Sequence variants of a minibinder against an MmyB-like ligand binding domain

The target was the MmyB-like transcription regulator ligand binding domain-containing protein.

Target sequence: MTSPDNEFLRSDRAGLEPSSAGLSVHPALRQLLDAFPRAAAFVLGPALDVLAANRIADALLAPFGDERSLPRILFTHPAARAVFVEWPFVVSATVHALRLNADRFPSEPTIAAVVAELSAGSAEFRSLWADAPASGLGRPYKVFAHPRVGRVELTYQTFGVEDAPGQQLLVGTAESLASQDAIDQLAALARA

Starting sequence of the 63-residue minibinder: MSELRIVLDLERREVRVYEGDELRLRFYFDPESGYSYLEASGDDELARRIRRAFAALVKGERR

All structures and outcomes described here were computational predictions, and none was measured in the laboratory.

1. The first trial made the change Leu10→Pro in a binder loop, where the leucine had rested against target His26 and Ala28. The change was predicted to favor binding, and this variant became the parent sequence. The binder shifted on the target, and the proline only grazed those residues. The benefit may therefore have come from the restraint that a proline ring places on the loop backbone.

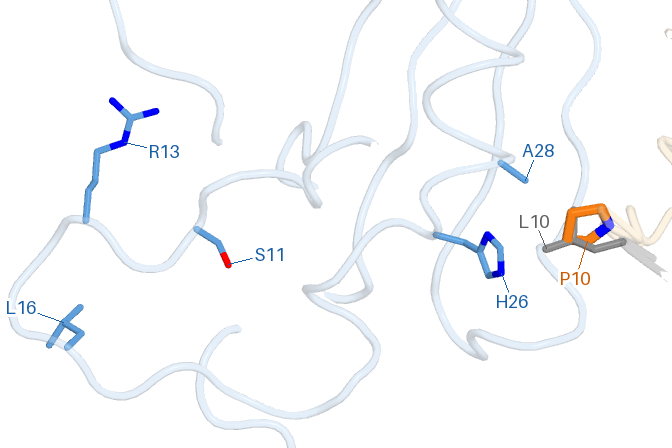
Leu10→Pro with target Ser11, Arg13, Leu16, His26 and Ala28, showing the old side chain in gray, the new one in orange and target residues in blue. In every panel, a dashed line is a polar contact in that particular model; only those that persist from model to model count as bonds in the text.

2. Leu57→Trp altered a residue of the binder helix that lay against target Leu32, Ala35 and Phe36. Predicted binding became much worse, and the leucine was retained. The variant could not be placed reliably on the target. Although tryptophan is also hydrophobic, its rigid indole was probably too large for this patch.

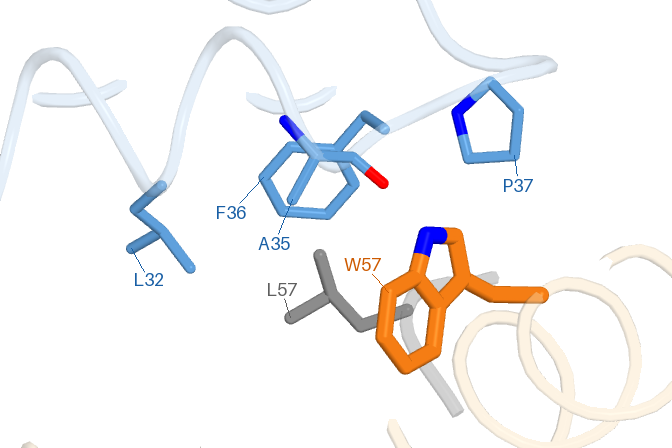
Leu57→Trp, overlaid on the parent pose, with target Leu32, Ala35, Phe36 and Pro37.

3. Leu4→Tyr replaced a binder loop residue that contacted target Gln157 and Phe159 and formed a main-chain hydrogen bond with Gly160. The variant was a weaker predicted binder than the parent sequence and was set aside. Tyrosine kept these interactions, but the binder moved: its Ile50 reached target Phe159, while its Arg49 lost contact with target Arg139 and hydrogen bonds to Gln157 and the Tyr156 backbone. Accommodating the larger ring may have forced this rearrangement.

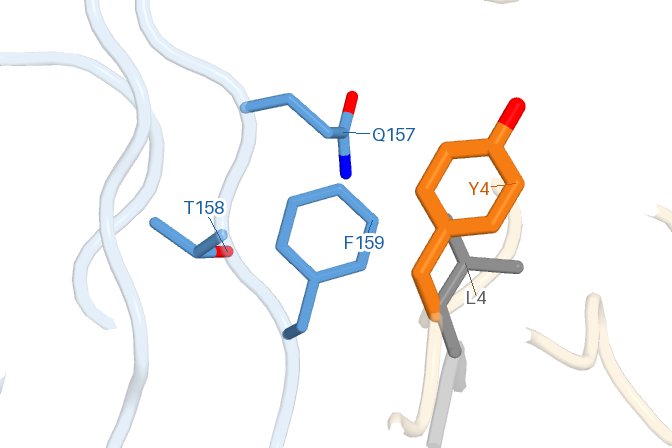
Leu4→Tyr with target Gln157, Thr158 and Phe159.

4. Phe54→Val shortened a side chain of the binder helix that had packed against target Phe159. The change was predicted to disfavor binding strongly and was not kept. No dependable bound arrangement emerged, suggesting that valine could not supply the nonpolar surface of the aromatic ring.

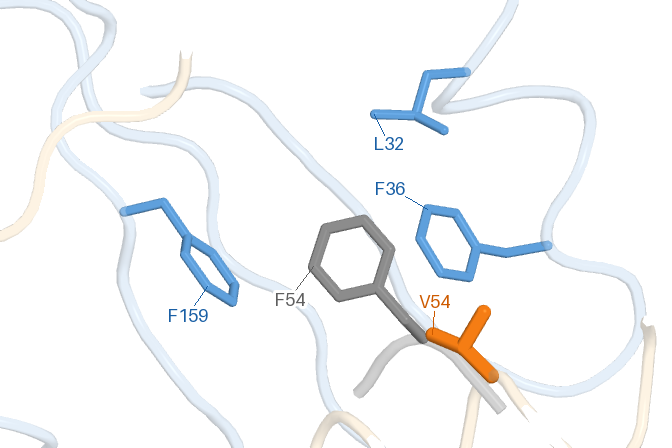
Phe54→Val, overlaid on the parent pose, with target Leu32, Phe36 and Phe159.

5. Asp30→Met was made in the third strand of the binder, at a position with no persistent target contact. Computed binding stayed about where it was, and the parent sequence was retained. Methionine likewise found no steady partner. Elsewhere, binder Pro10 gained contact with target Phe8, while binder Leu8 left target His26 and binder Arg49 lost its hydrogen bond to the target Tyr156 backbone, apparently with little net effect.

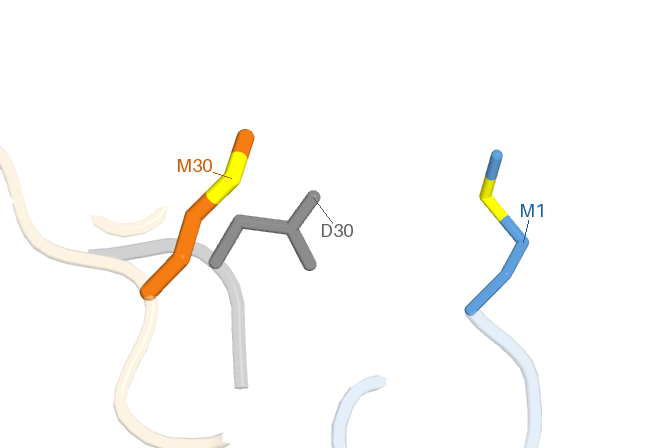
Asp30→Met with target Met1.

6. Ile6→Thr affected the first strand of the binder, where isoleucine contacted target Phe159 and Val161 and paired through backbone hydrogen bonds with Gly160 and Glu162. The variant was modelled as a far weaker binder than the parent sequence and was discarded. Its position on the target was uncertain. Threonine retains β-branching, so the likely cause was the smaller, polar side chain in a hydrophobic site.

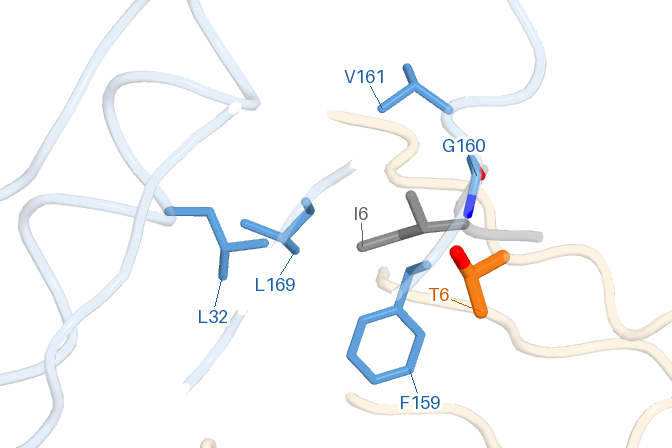
Ile6→Thr, overlaid on the parent pose, with target Leu32, Phe159, Gly160, Val161 and Leu169.

7. Further along the same strand, Leu8→Gln replaced a residue that sat against target His26 and Leu29. In the prediction, this change greatly disfavored binding, and the leucine stayed. The complex had no well-defined geometry, plausibly because burying an amide against this surface carried a desolvation cost that leucine avoided.

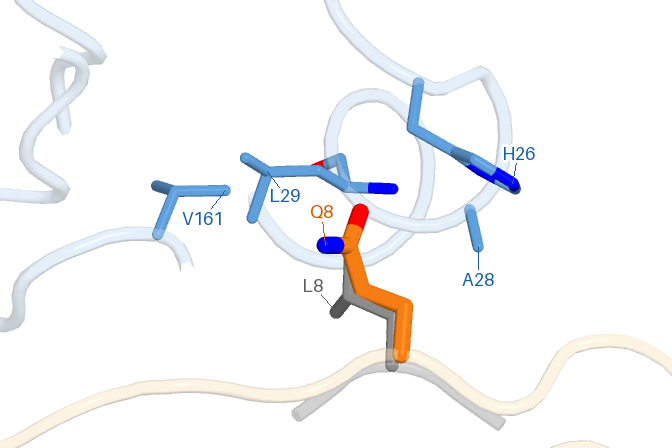
Leu8→Gln with target His26, Ala28, Leu29 and Val161.

8. Pro10→Glu exchanged the binder loop proline, which only brushed target His26 and Ala28. Predicted binding worsened, so the proline was kept. Glutamate made fuller contact with His26, and the contacts alone therefore did not explain the result. Loss of backbone restraint would be consistent with the first trial.

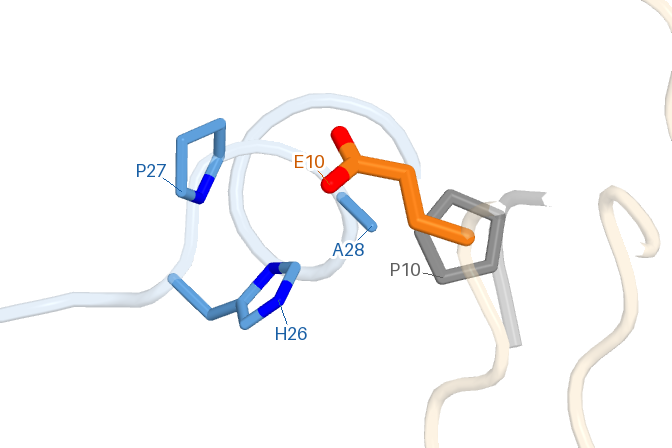
Pro10→Glu with target His26, Pro27 and Ala28.

9. Ser41→Asp introduced a charge into the fourth strand of the binder, where serine had no lasting contact with the target. The variant was comparable to the parent sequence in predicted binding and was not adopted. Aspartate also remained clear of the target, presumably too distant for its charge to matter.

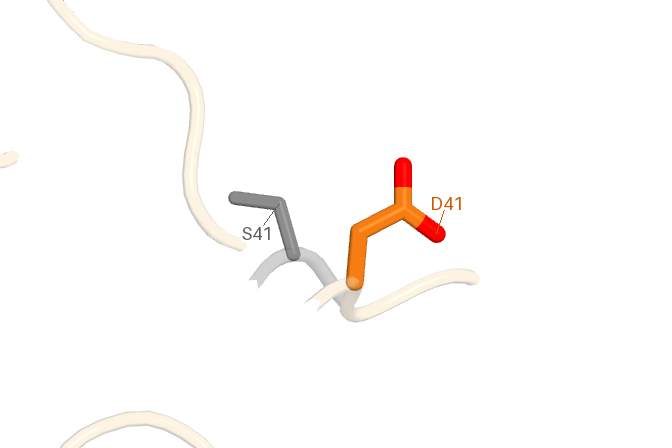
Ser41→Asp, with no target residue near enough to be drawn.

10. Ala56→Arg was made in the binder helix, where alanine lightly touched target Ala35 and Pro37. The change was computed to disfavor binding severely and was rejected. No reliable complex was obtained. The helix probably approached the target too closely here to admit a long, charged side chain.

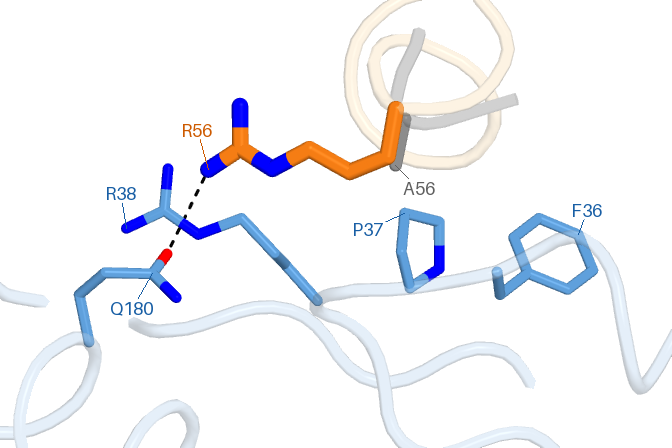
Ala56→Arg with target Phe36, Pro37, Arg38 and Gln180.

11. Leu4→Thr returned to the binder leucine that lay on target Gln157 and Phe159 and hydrogen-bonded to the Gly160 backbone. Modelled binding became worse, and the parent sequence stood. Threonine preserved the backbone bond and the Phe159 contact but no longer reached Gln157, and binder Arg49 lost its bond to the target Tyr156 backbone. Together with the tyrosine variant, this suggested a site suited to a medium-sized aliphatic residue.

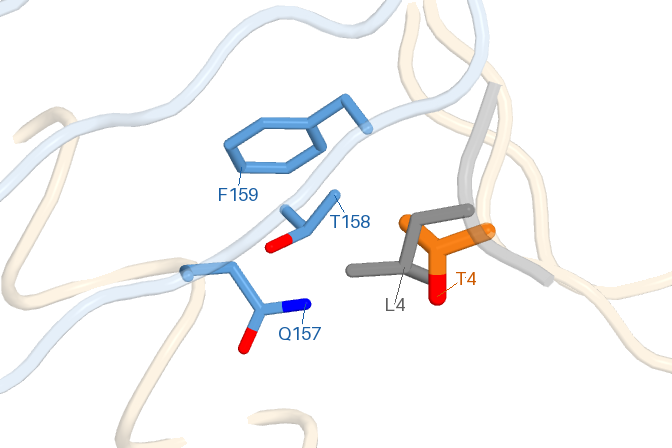
Leu4→Thr, with the parent binder overlaid on the new pose, beside target Gln157, Thr158 and Phe159.

12. Pro31→Gln altered a binder loop residue in marginal contact with target Thr2. The variant was predicted to bind about as well as the parent sequence and was not carried forward. The new glutamine only skimmed the target's own Gln31, so neither side chain appeared to contribute much to the interface.

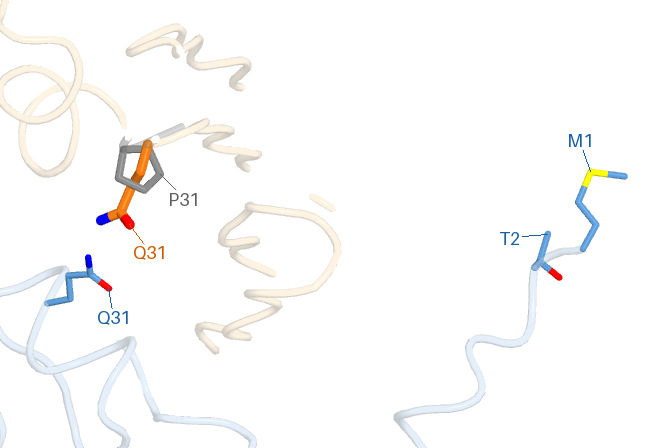
Binder Pro31→Gln with target Met1, Thr2 and Gln31.

13. Met1→Trp changed the N-terminal residue of the binder, which had no stable target contact. Its predicted influence on binding was neutral, and methionine was retained. Tryptophan did settle against target Arg104, but such a contact at a presumably mobile chain end may have been worth little.

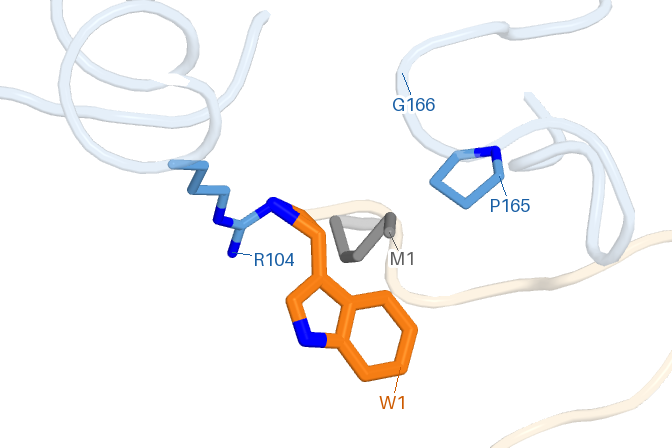
Binder Met1→Trp with target Arg104, Pro165 and Gly166.

14. Phe29→Ile was made in the third strand of the binder, where phenylalanine did not consistently engage the target. Predicted binding improved, and the change joined Leu10→Pro in the parent sequence. Isoleucine packed against target Phe8 as the binder repositioned. Binder Arg52 gained a salt bridge with target Glu175, while binder Arg49 lost hydrogen bonds to target Gln157 and the Tyr156 backbone. The more compact side chain may have let the target's N-terminal loop lie against the binder sheet.

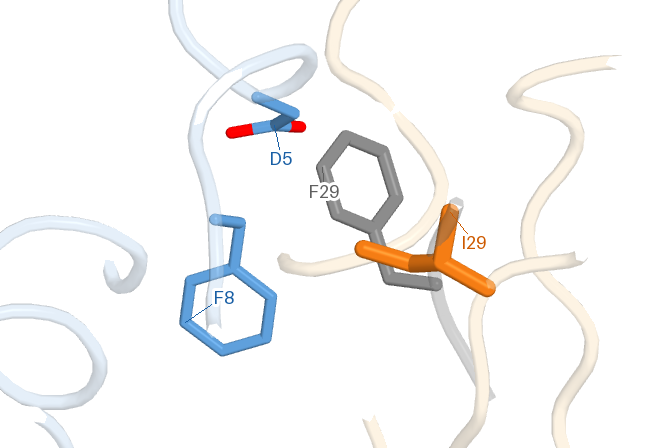
Phe29→Ile, with the parent binder overlaid on the new pose, beside target Asp5 and Phe8.

15. Phe54→Gly removed a side chain of the binder helix that now contacted both Phe36 and Phe159 of the target. The variant was a much weaker predicted binder than the parent sequence and was dropped. As with valine, no trustworthy placement was found. Both results pointed to a need for the large ring, and glycine may also have destabilized the helix.

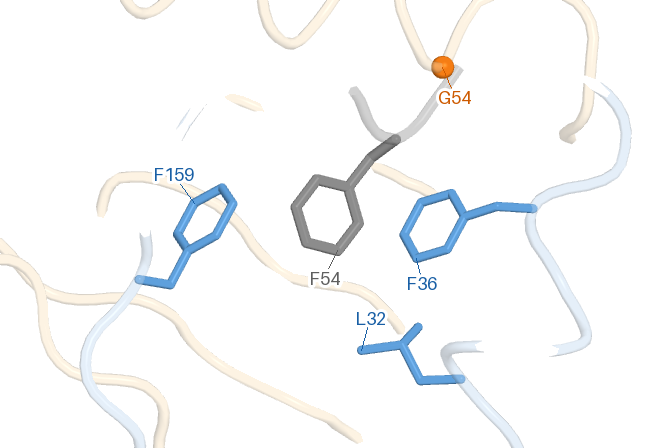
Phe54→Gly, overlaid on the parent pose, with target Leu32, Phe36 and Phe159.

16. Ala53→Ile enlarged the neighboring helix residue, whose methyl group had contacted target Val171. The change was predicted to favor binding strongly and was incorporated into the parent sequence. Isoleucine retained Val171 and extended to target Phe36 and Gln157, probably filling a largely hydrophobic space that alanine had left open. Binder Arg49 gained packing and a hydrogen bond with target Gln157, and binder Ile50 met target Phe159. The salt bridge from binder Arg52 to target Glu175 was lost, as was the contact of binder Phe54 with target Phe36.

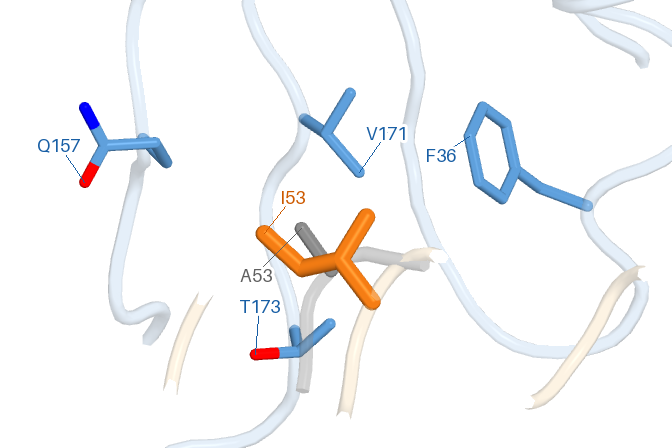
Ala53→Ile with target Phe36, Gln157, Val171 and Thr173.

17. Pro10→Leu restored the starting residue in the binder loop, where proline by now rested on target Ser11. Computed binding declined, and proline remained. In a shifted pose, leucine regained target His26 and Ala28, binder Tyr35 met target Leu32 and Ala35, and binder Phe54 recovered target Phe36. However, binder Val15 lost target Leu9, and binder Arg13 lost its hydrogen bond to the target Phe8 backbone, although it also moved away from the like-charged target Arg10. Proline may thus have held a loop shape that, in this background, suited the target's N-terminal segment.

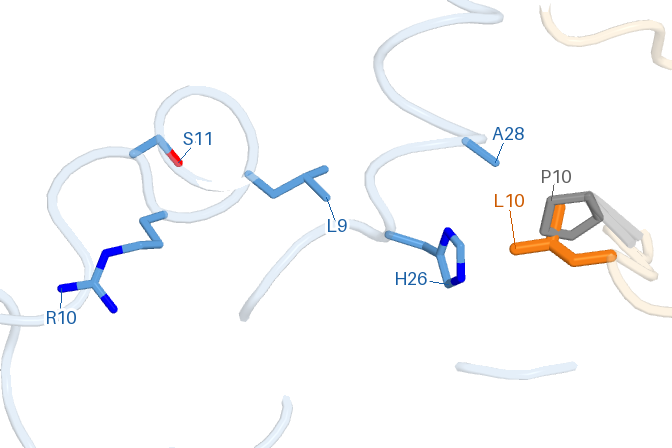
Pro10→Leu with target Leu9, Arg10, Ser11, His26 and Ala28.

18. Phe27→Tyr added a hydroxyl to a ring in the third strand of the binder that lay against target Phe8 and Leu9. The variant was comparable to the parent sequence in modelled binding and was not taken up. Tyrosine made the same contacts, implying that the ring supplied the packing and the hydroxyl was merely tolerated.

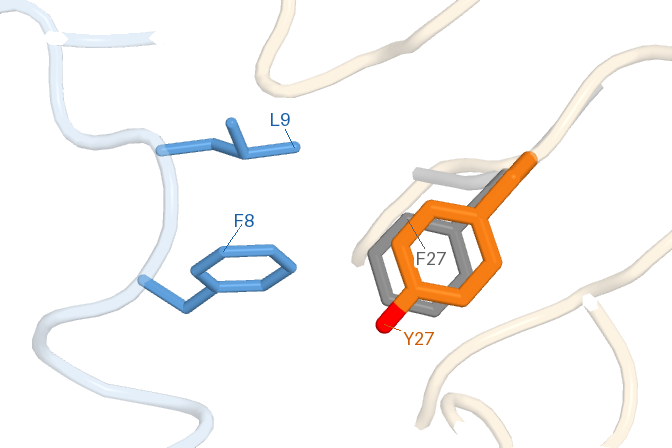
Phe27→Tyr with target Phe8 and Leu9.

The best design overall was that of trial 16, which combined Leu10→Pro, Phe29→Ile and Ala53→Ile. It was predicted to bind far better than the starting sequence, and its interface was modelled with confidence.

Final sequence: MSELRIVLDPERREVRVYEGDELRLRFYIDPESGYSYLEASGDDELARRIRRIFAALVKGERR

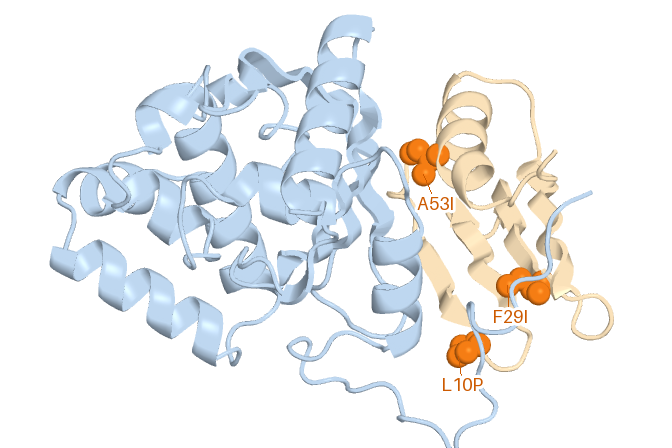
The whole final complex, with the target in pale blue, the binder in pale orange and the side chains that differ from the start as orange spheres.

Taken together, the predictions favored a binder that paired its backbone with target Gly160 and Glu162 and covered the hydrophobic surface formed by target Leu29, Phe36, Phe159, Val161 and Val171. On the binder, this called for medium-sized aliphatic residues at Leu4, Ile6, Leu8 and Leu57, a large aromatic ring at Phe54, isoleucine in preference to alanine at position 53, and a small residue at Ala56. A second region, against target Phe8, Leu9 and Ser11, was best served by proline at binder position 10, isoleucine at 29 and either phenylalanine or tyrosine at 27. The changes tried at binder positions 1, 30, 31 and 41 mattered little. The predictions argued against polar residues at binder positions 4, 6 and 8, bulky aromatics at 4 and 57, a long charged side chain at 56, leucine or glutamate at 10, and smaller residues at 54.